Interviewer: The target is an antibiotic biosynthesis monooxygenase from Oxalobacteraceae.

Target sequence: MKDLIVVATITAKEGHEVLVREALEKVVPPSRAEAGCLRYDLHIDLGNHASFVMLEAWRDEAALAEHETTPHFLELVKTVGGKADIQVLKLNQVSLG

Starting minibinder: GEEEEEEELSEEEEEELQEEFEELIAEMMEVYRAIQALSEGNEEPRREAREILRSVIRKYFRTGNIRKQVRHLRRKLKELKRLYRRVKREREEQ

Designer: Every structure and effect described here comes from computation, with nothing measured.

Interviewer: In the binder's second helix, R54 rests against the target's A65. Is R54→K likely to strengthen binding?

Designer: No, it is predicted to be neutral. Lysine only grazes A65, which suggests that this contact contributes little. The starting design remains the best design so far.

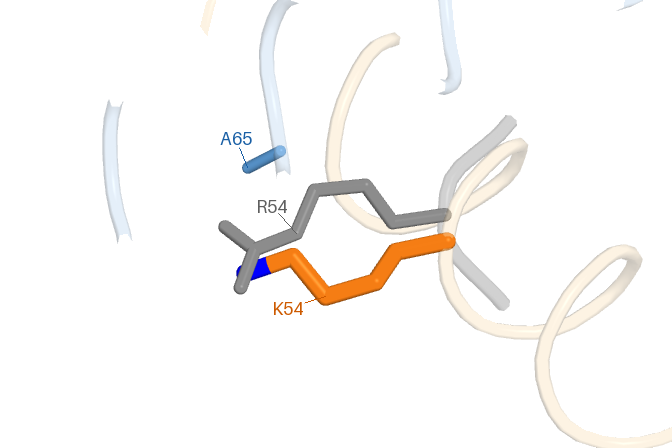
R54→K beside the target's A65, with the old side chain in gray, the new one in orange and the target in blue. Dashes in these pictures mark polar contacts in a single prediction; the text goes by what most predictions agree on, which may be fewer bonds.

Interviewer: I25, in the binder's first helix, lies against the target's K78. Is binding lost with I25→L?

Designer: Yes, predicted binding declines sharply. Leucine touches the target's V77 as well as K78, and the binder's L53 reaches the target's L74, but the binder's Y60 loses its hydrogen bond to the backbone of the target's G81. Leucine branches farther from the backbone than isoleucine, which may disturb the fit.

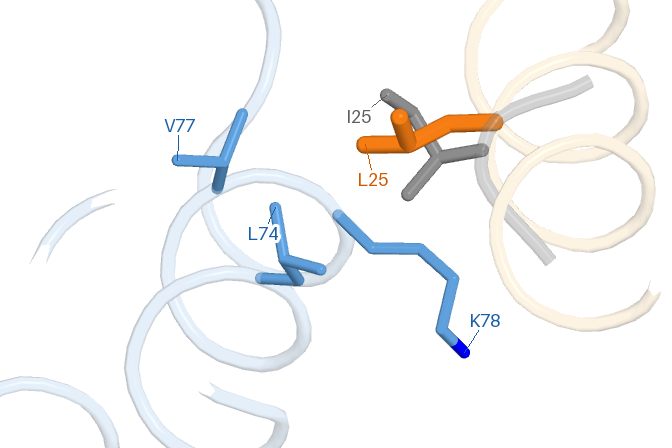
I25→L with the target's L74, V77 and K78.

Interviewer: The binder's F21, also in the first helix, covers the target's V77 and G81. Is it correct to say that F21→Y outperforms the best design so far?

Designer: Incorrect; it is predicted to do far worse. The mutant has no reliable modelled placement, so its contacts are unknown. Perhaps the hydroxyl at the ring's tip lands where it has no room or no partner.

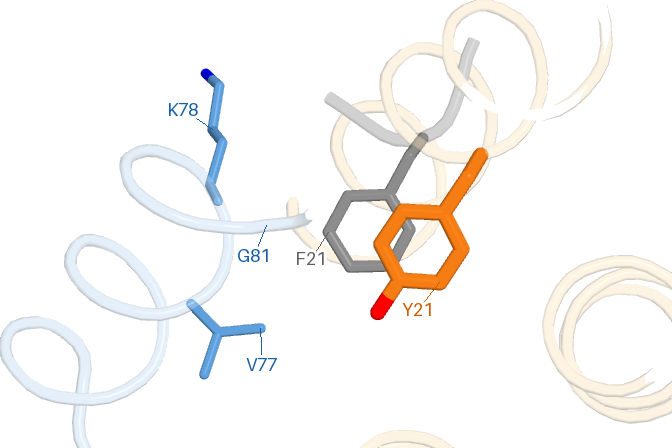
F21→Y with the target's V77, K78 and G81.

Interviewer: Next to it, E22 leans on the target's K78 and forms a salt bridge with the target's K83. Is E22→I an upgrade or a downgrade?

Designer: A large predicted downgrade. Isoleucine cannot form the salt bridge and hardly reaches K78. A spot flanked by two lysines seems to call for a negative charge.

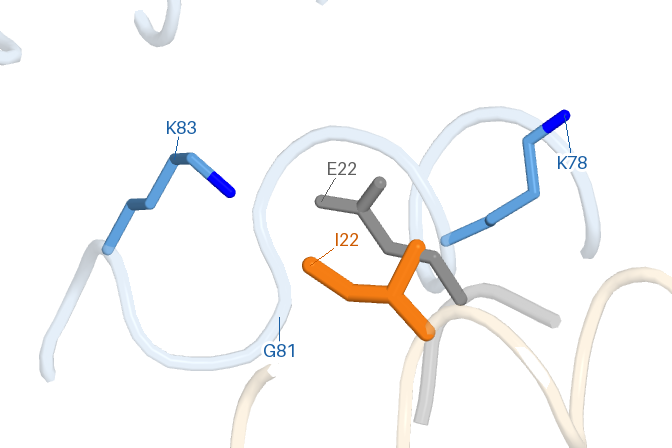
E22→I with the target's K78, G81 and K83.

Interviewer: E22→N puts a polar side chain by those same target lysines. Is it likely to strengthen binding?

Designer: No, it probably weakens it greatly, and the prediction settles on no clear arrangement. Asparagine is shorter than glutamate and uncharged. Taken with the isoleucine mutant, this suggests that polarity cannot replace glutamate's charge and reach.

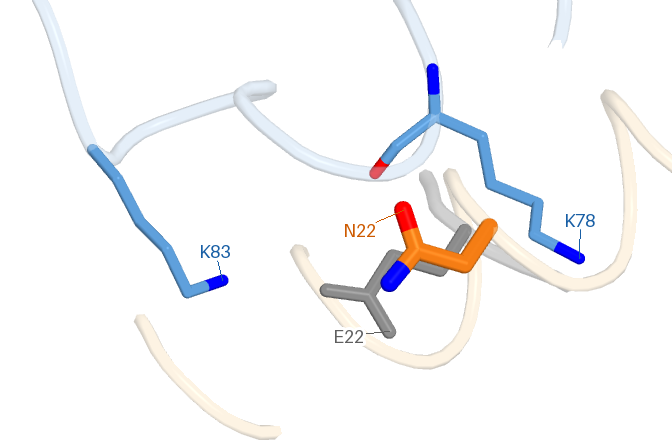
E22→N with the target's K78 and K83.

Interviewer: I57, in the binder's second helix, sits against the target's E68 and F73. Is binding lost with I57→V?

Designer: Yes, predicted binding falls a long way. Valine keeps both contacts, though the binder's Y60 again loses its hydrogen bond to the target's G81. Having one carbon fewer may loosen the packing, but the contacts don't explain so large a drop.

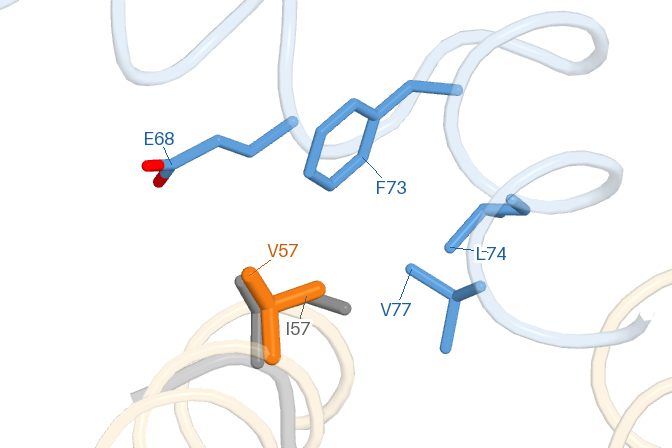
I57→V with the target's E68, F73, L74 and V77.

Interviewer: M29, in the binder's first helix, meets the target's L74. Does M29→F outperform the best design so far?

Designer: No, it underperforms badly in the prediction, and no dependable complex emerges. Both side chains are hydrophobic, but flexible methionine may fit a space that a rigid ring cannot.

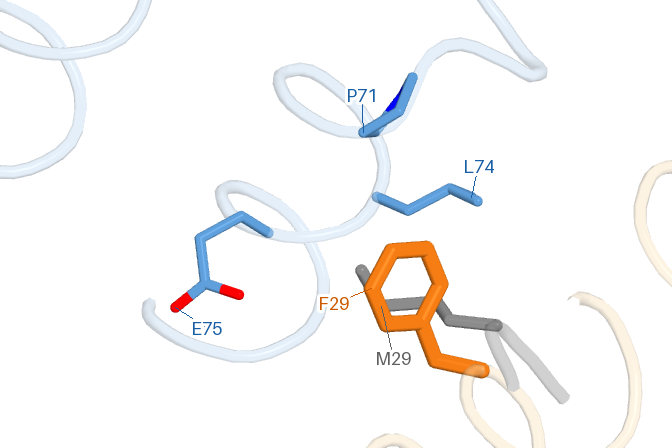
M29→F with the target's P71, L74 and E75.

Interviewer: Its neighbor M28 only brushes the target's L74. Is M28→Y an upgrade or a downgrade?

Designer: A steep downgrade, as modelled. Tyrosine makes no lasting contact with the target. Elsewhere, the binder's L53 gains the target's L74, while the binder's Y60 loses its hydrogen bond to the target's G81. The effect may be indirect, with the ring disturbing how the binder's helices sit together.

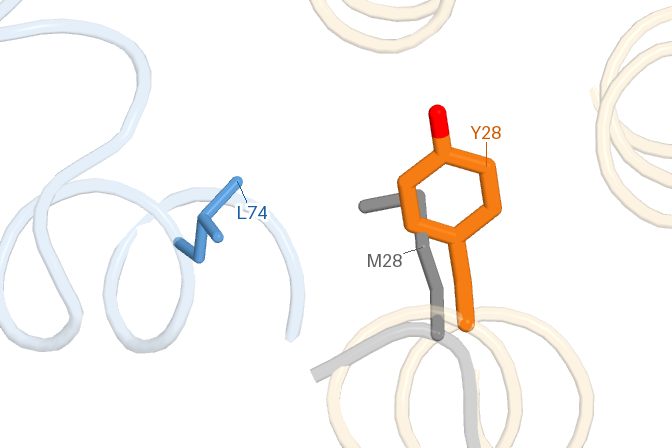
M28→Y with the target's L74.

Interviewer: Back to the binder's F21, over the target's V77 and G81. Is F21→W likely to strengthen binding?

Designer: Yes, that is the prediction, and this mutant becomes the best design so far. Tryptophan keeps both contacts, adds the target's K78 and hydrogen bonds to the backbone of V77. The binder's I57 also reaches V77, and its I66 meets the target's G82.

The indole offers a broad surface and an NH donor, apparently placed better than tyrosine's hydroxyl. The hydrogen bond from the binder's Y60 to G81 disappears here too, so its loss alone probably doesn't explain the earlier declines.

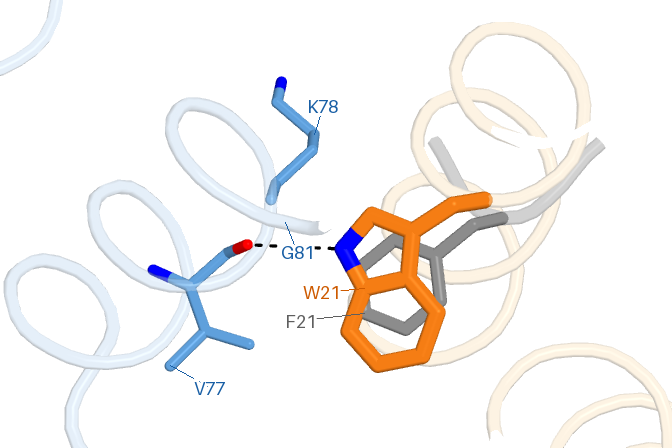
F21→W with the target's V77, K78 and G81.

Interviewer: With W21 in place, the binder's I57 touches the target's E68, F73 and V77. Is binding lost with I57→V now?

Designer: No, predicted binding is preserved. Valine gives up V77, and the binder's I66 leaves the target's G82. However, the binder's M29 reaches the target's P71, and its Y60 regains the hydrogen bond to the target's G81. Tryptophan may anchor the interface well enough to absorb a change that was costly before. With no gain, I57 stays.

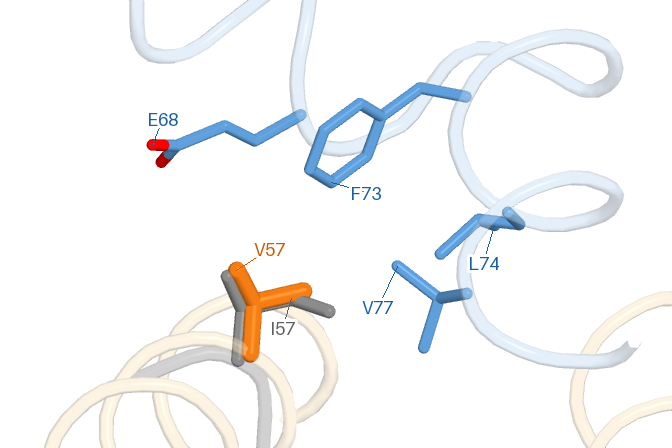
I57→V in the W21 design, with the target's E68, F73, L74 and V77.

Interviewer: The binder's I25 still lies against the target's K78. Is it correct to say that I25→L now outperforms the best design so far?

Designer: Incorrect; it is again predicted to be far worse. Leucine only skims the target's V77 and K78. Although the binder's L53 picks up the target's L74, its E14 loses a salt bridge to the target's K13. The binder's Q18 also loses its hydrogen bond to the target's G82 and its contact with K83. Two such results suggest that isoleucine's shape matters here.

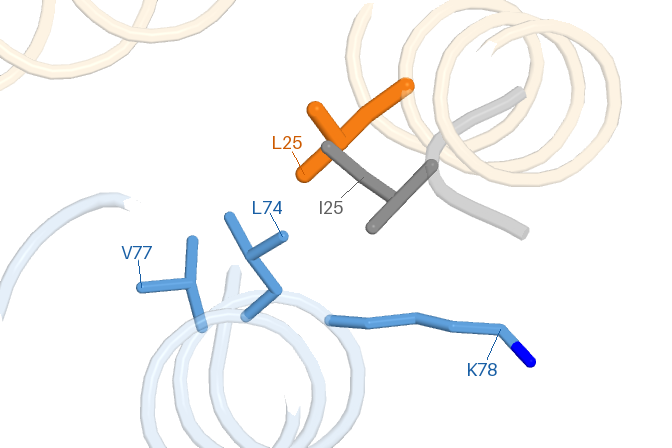
I25→L in the W21 design, with the target's L74, V77 and K78.

Interviewer: L53, in the binder's second helix, rests on the target's T69. Is L53→V an upgrade or a downgrade?

Designer: Neither; the prediction is a sideways move, so L53 stays. Valine keeps T69 and adds the target's L74, while the binder's Y32 meets T69 and its I57 meets L74. The smaller side chain may let its neighbors settle closer, without any net benefit.

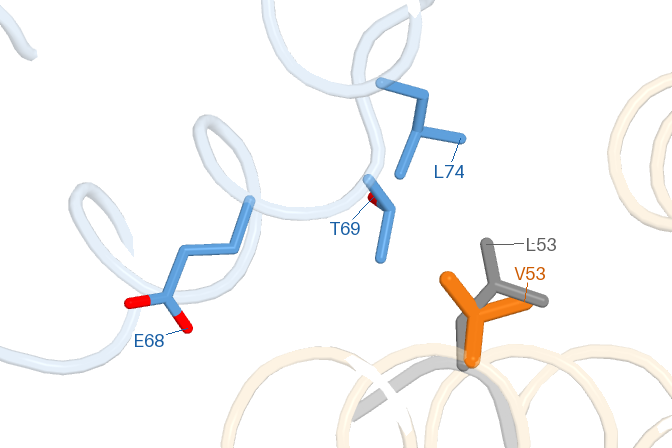
L53→V with the target's E68, T69 and L74.

Interviewer: Q18, in the binder's first helix, touches the target's G82 and K83 and hydrogen bonds to the G82 backbone. Is Q18→I likely to strengthen binding?

Designer: Yes, likely. It is predicted to improve binding and joins W21 in the best design so far. Isoleucine keeps only the contact with G82, and the binder's I66 leaves that glycine. A compact hydrophobic group may cover this loop at less cost than a flexible amide that must shed water, though the contacts alone don't account for the gain.

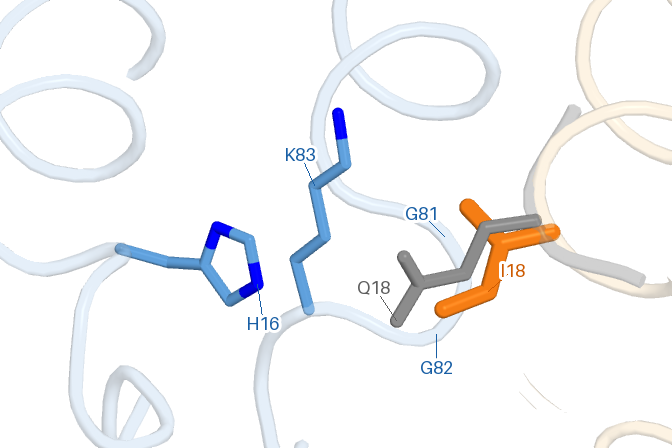
Q18→I with the target's H16, G81, G82 and K83.

Interviewer: Y60, in the binder's second helix, spans the target's V77, G81 and I86. Is binding lost with Y60→L?

Designer: Yes, predicted binding drops heavily. Leucine holds only V77, and the binder shifts on the target. Its E14 loses the salt bridge to the target's K13, its I18 leaves G82, and its W21 loses the hydrogen bond to V77.

The binder's Y32 and R50 now meet the target's T69 and A65, respectively, but its R54 comes near the target's K90, pairing two positive charges. The ring's breadth probably helps hold the binder in position.

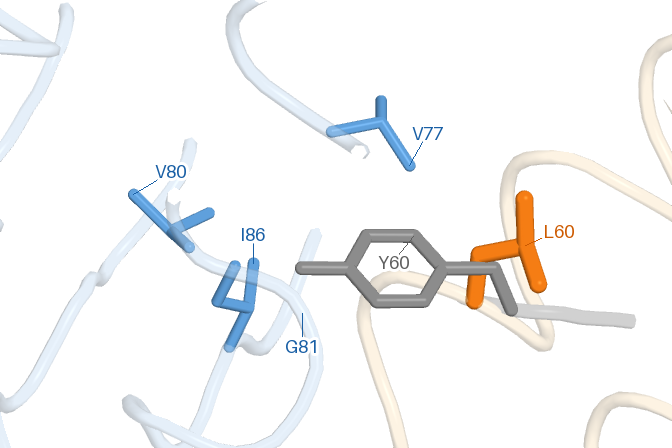
Y60→L with the target's V77, V80, G81 and I86.

Interviewer: E6 lies in a binder loop and has no stable contact with the target. Does E6→Q outperform the best design so far?

Designer: No, predicted performance is on par. Glutamine makes no stable contact either, so this charge seems to matter little. E6 is kept.

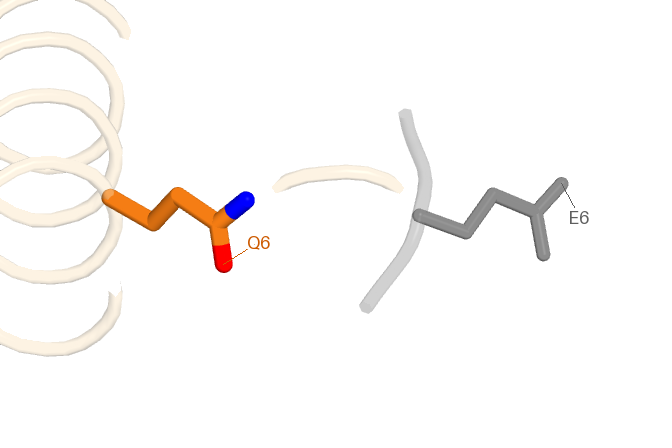
E6→Q, with the old binder laid onto the new pose and no target residue close enough to draw.

Interviewer: R58, in the binder's second helix, likewise has no regular partner on the target. Is R58→Q an upgrade or a downgrade?

Designer: Neither, by the prediction, and R58 stays. Glutamine also finds no partner. Even beside an interface residue such as the binder's I57, a helical position can evidently sit outside the contact.

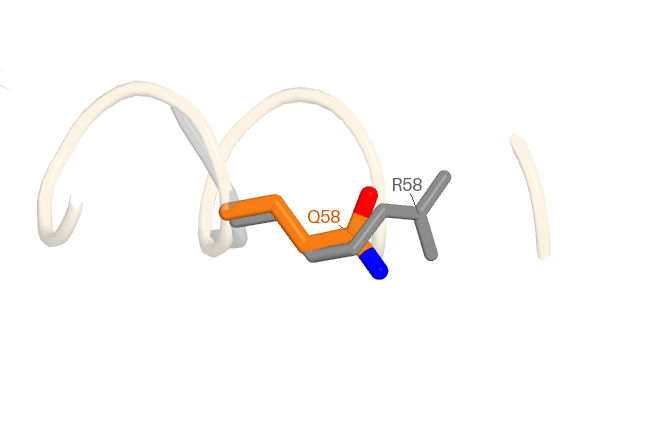
R58→Q, with no target residue close enough to draw.

Interviewer: Now that the binder carries I18 too, its L53 still rests on the target's T69. Is L53→V likely to strengthen binding?

Designer: No, it is again predicted to be neutral and is not carried forward. As before, valine touches the target's T69 and L74, the binder's Y32 gains T69, and its I57 gains L74. Either aliphatic side chain seems adequate.

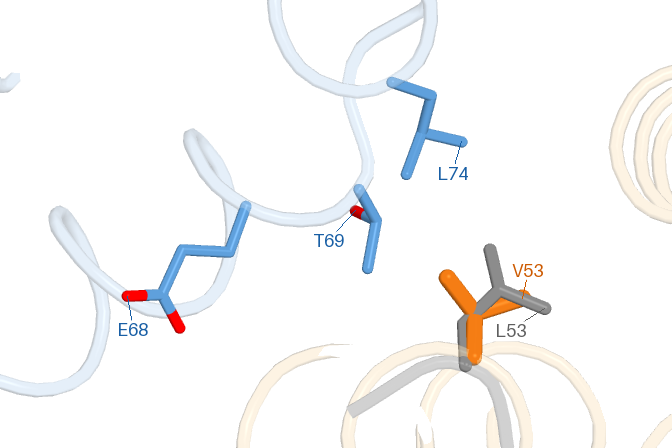
L53→V in the I18 and W21 design, with the target's E68, T69 and L74.

Interviewer: Return to the binder's Y60, across the target's V77, G81 and I86. Is binding lost with Y60→F?

Designer: No, it holds steady in the prediction. Phenylalanine keeps all those contacts. Set beside the leucine mutant, this suggests that the aromatic ring does the work and the hydroxyl is dispensable. Y60 remains, since nothing is gained.

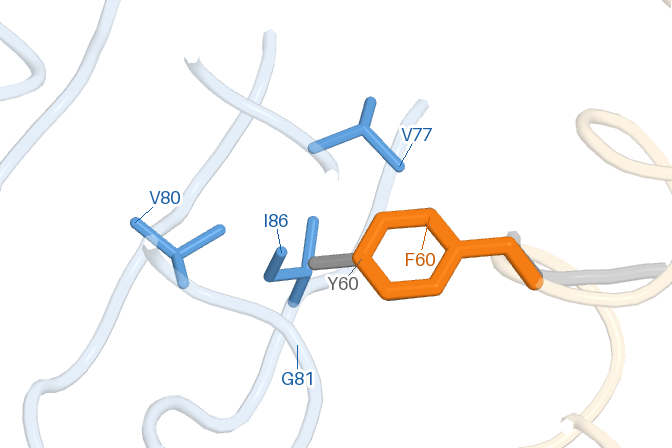
Y60→F with the target's V77, V80, G81 and I86.

Interviewer: R50, in the binder's second helix, just reaches the target's T69. Is it correct to say that R50→Y outperforms the best design so far?

Designer: Incorrect; it is predicted to underperform. Tyrosine sits more fully against T69, and the binder's L53 gains the target's L74, so the contacts don't explain the decline. Arginine's charge may suit the nearby target glutamates, E66 and E68, although it forms no modelled salt bridge with them.

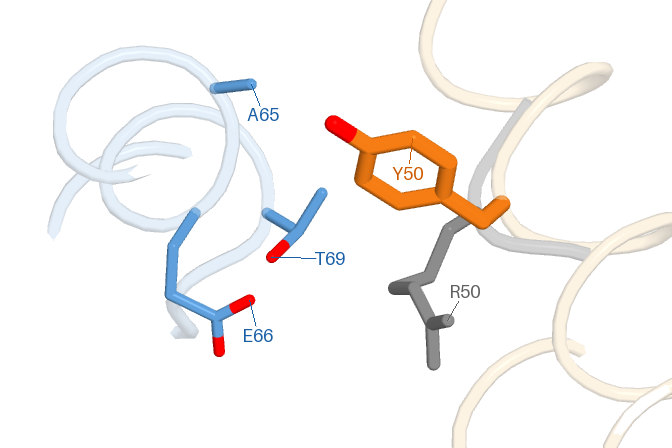
R50→Y with the target's A65, E66 and T69.

Interviewer: Which design comes out best overall?

Designer: The one carrying F21→W and Q18→I. It is predicted to bind better than the starting design, and its interface is modelled with confidence.

Final sequence: GEEEEEEELSEEEEEELIEEWEELIAEMMEVYRAIQALSEGNEEPRREAREILRSVIRKYFRTGNIRKQVRHLRRKLKELKRLYRRVKREREEQ

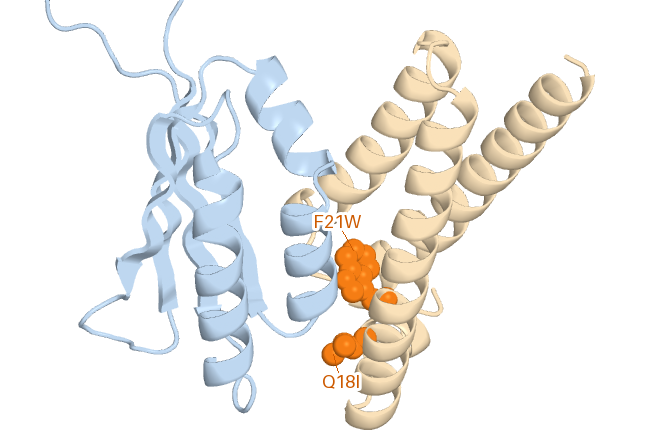
The final complex, with the target in pale blue, the binder in pale orange and the side chains that differ from the start as orange spheres.

Interviewer: What does this target want from a binder?

Designer: The predictions favor two aromatic side chains around the target's V77 and G81, where a helix gives way to a loop. At binder position 21 they prefer tryptophan, which combines broad packing with a backbone hydrogen bond. At position 60, either tyrosine or phenylalanine serves.

Along the binder's first helix, they favor isoleucine at 18 against the target's G82, glutamate at 22 between the target's K78 and K83, isoleucine at 25 against K78, and methionine at 29 against the target's L74. The binder's E14 pairs with the target's K13, and its F61 covers the target's F73, I86 and V88, though neither position is varied here.

There is predicted latitude at binder positions 6, 53, 54 and 58, and valine is tolerated at 57 once W21 is present. The predictions argue against removing the charge at 22, leucine at 25 or 60, tyrosine at 21, 28 or 50, and phenylalanine at 29. They appear to reward shape and well-placed charge more than added contacts.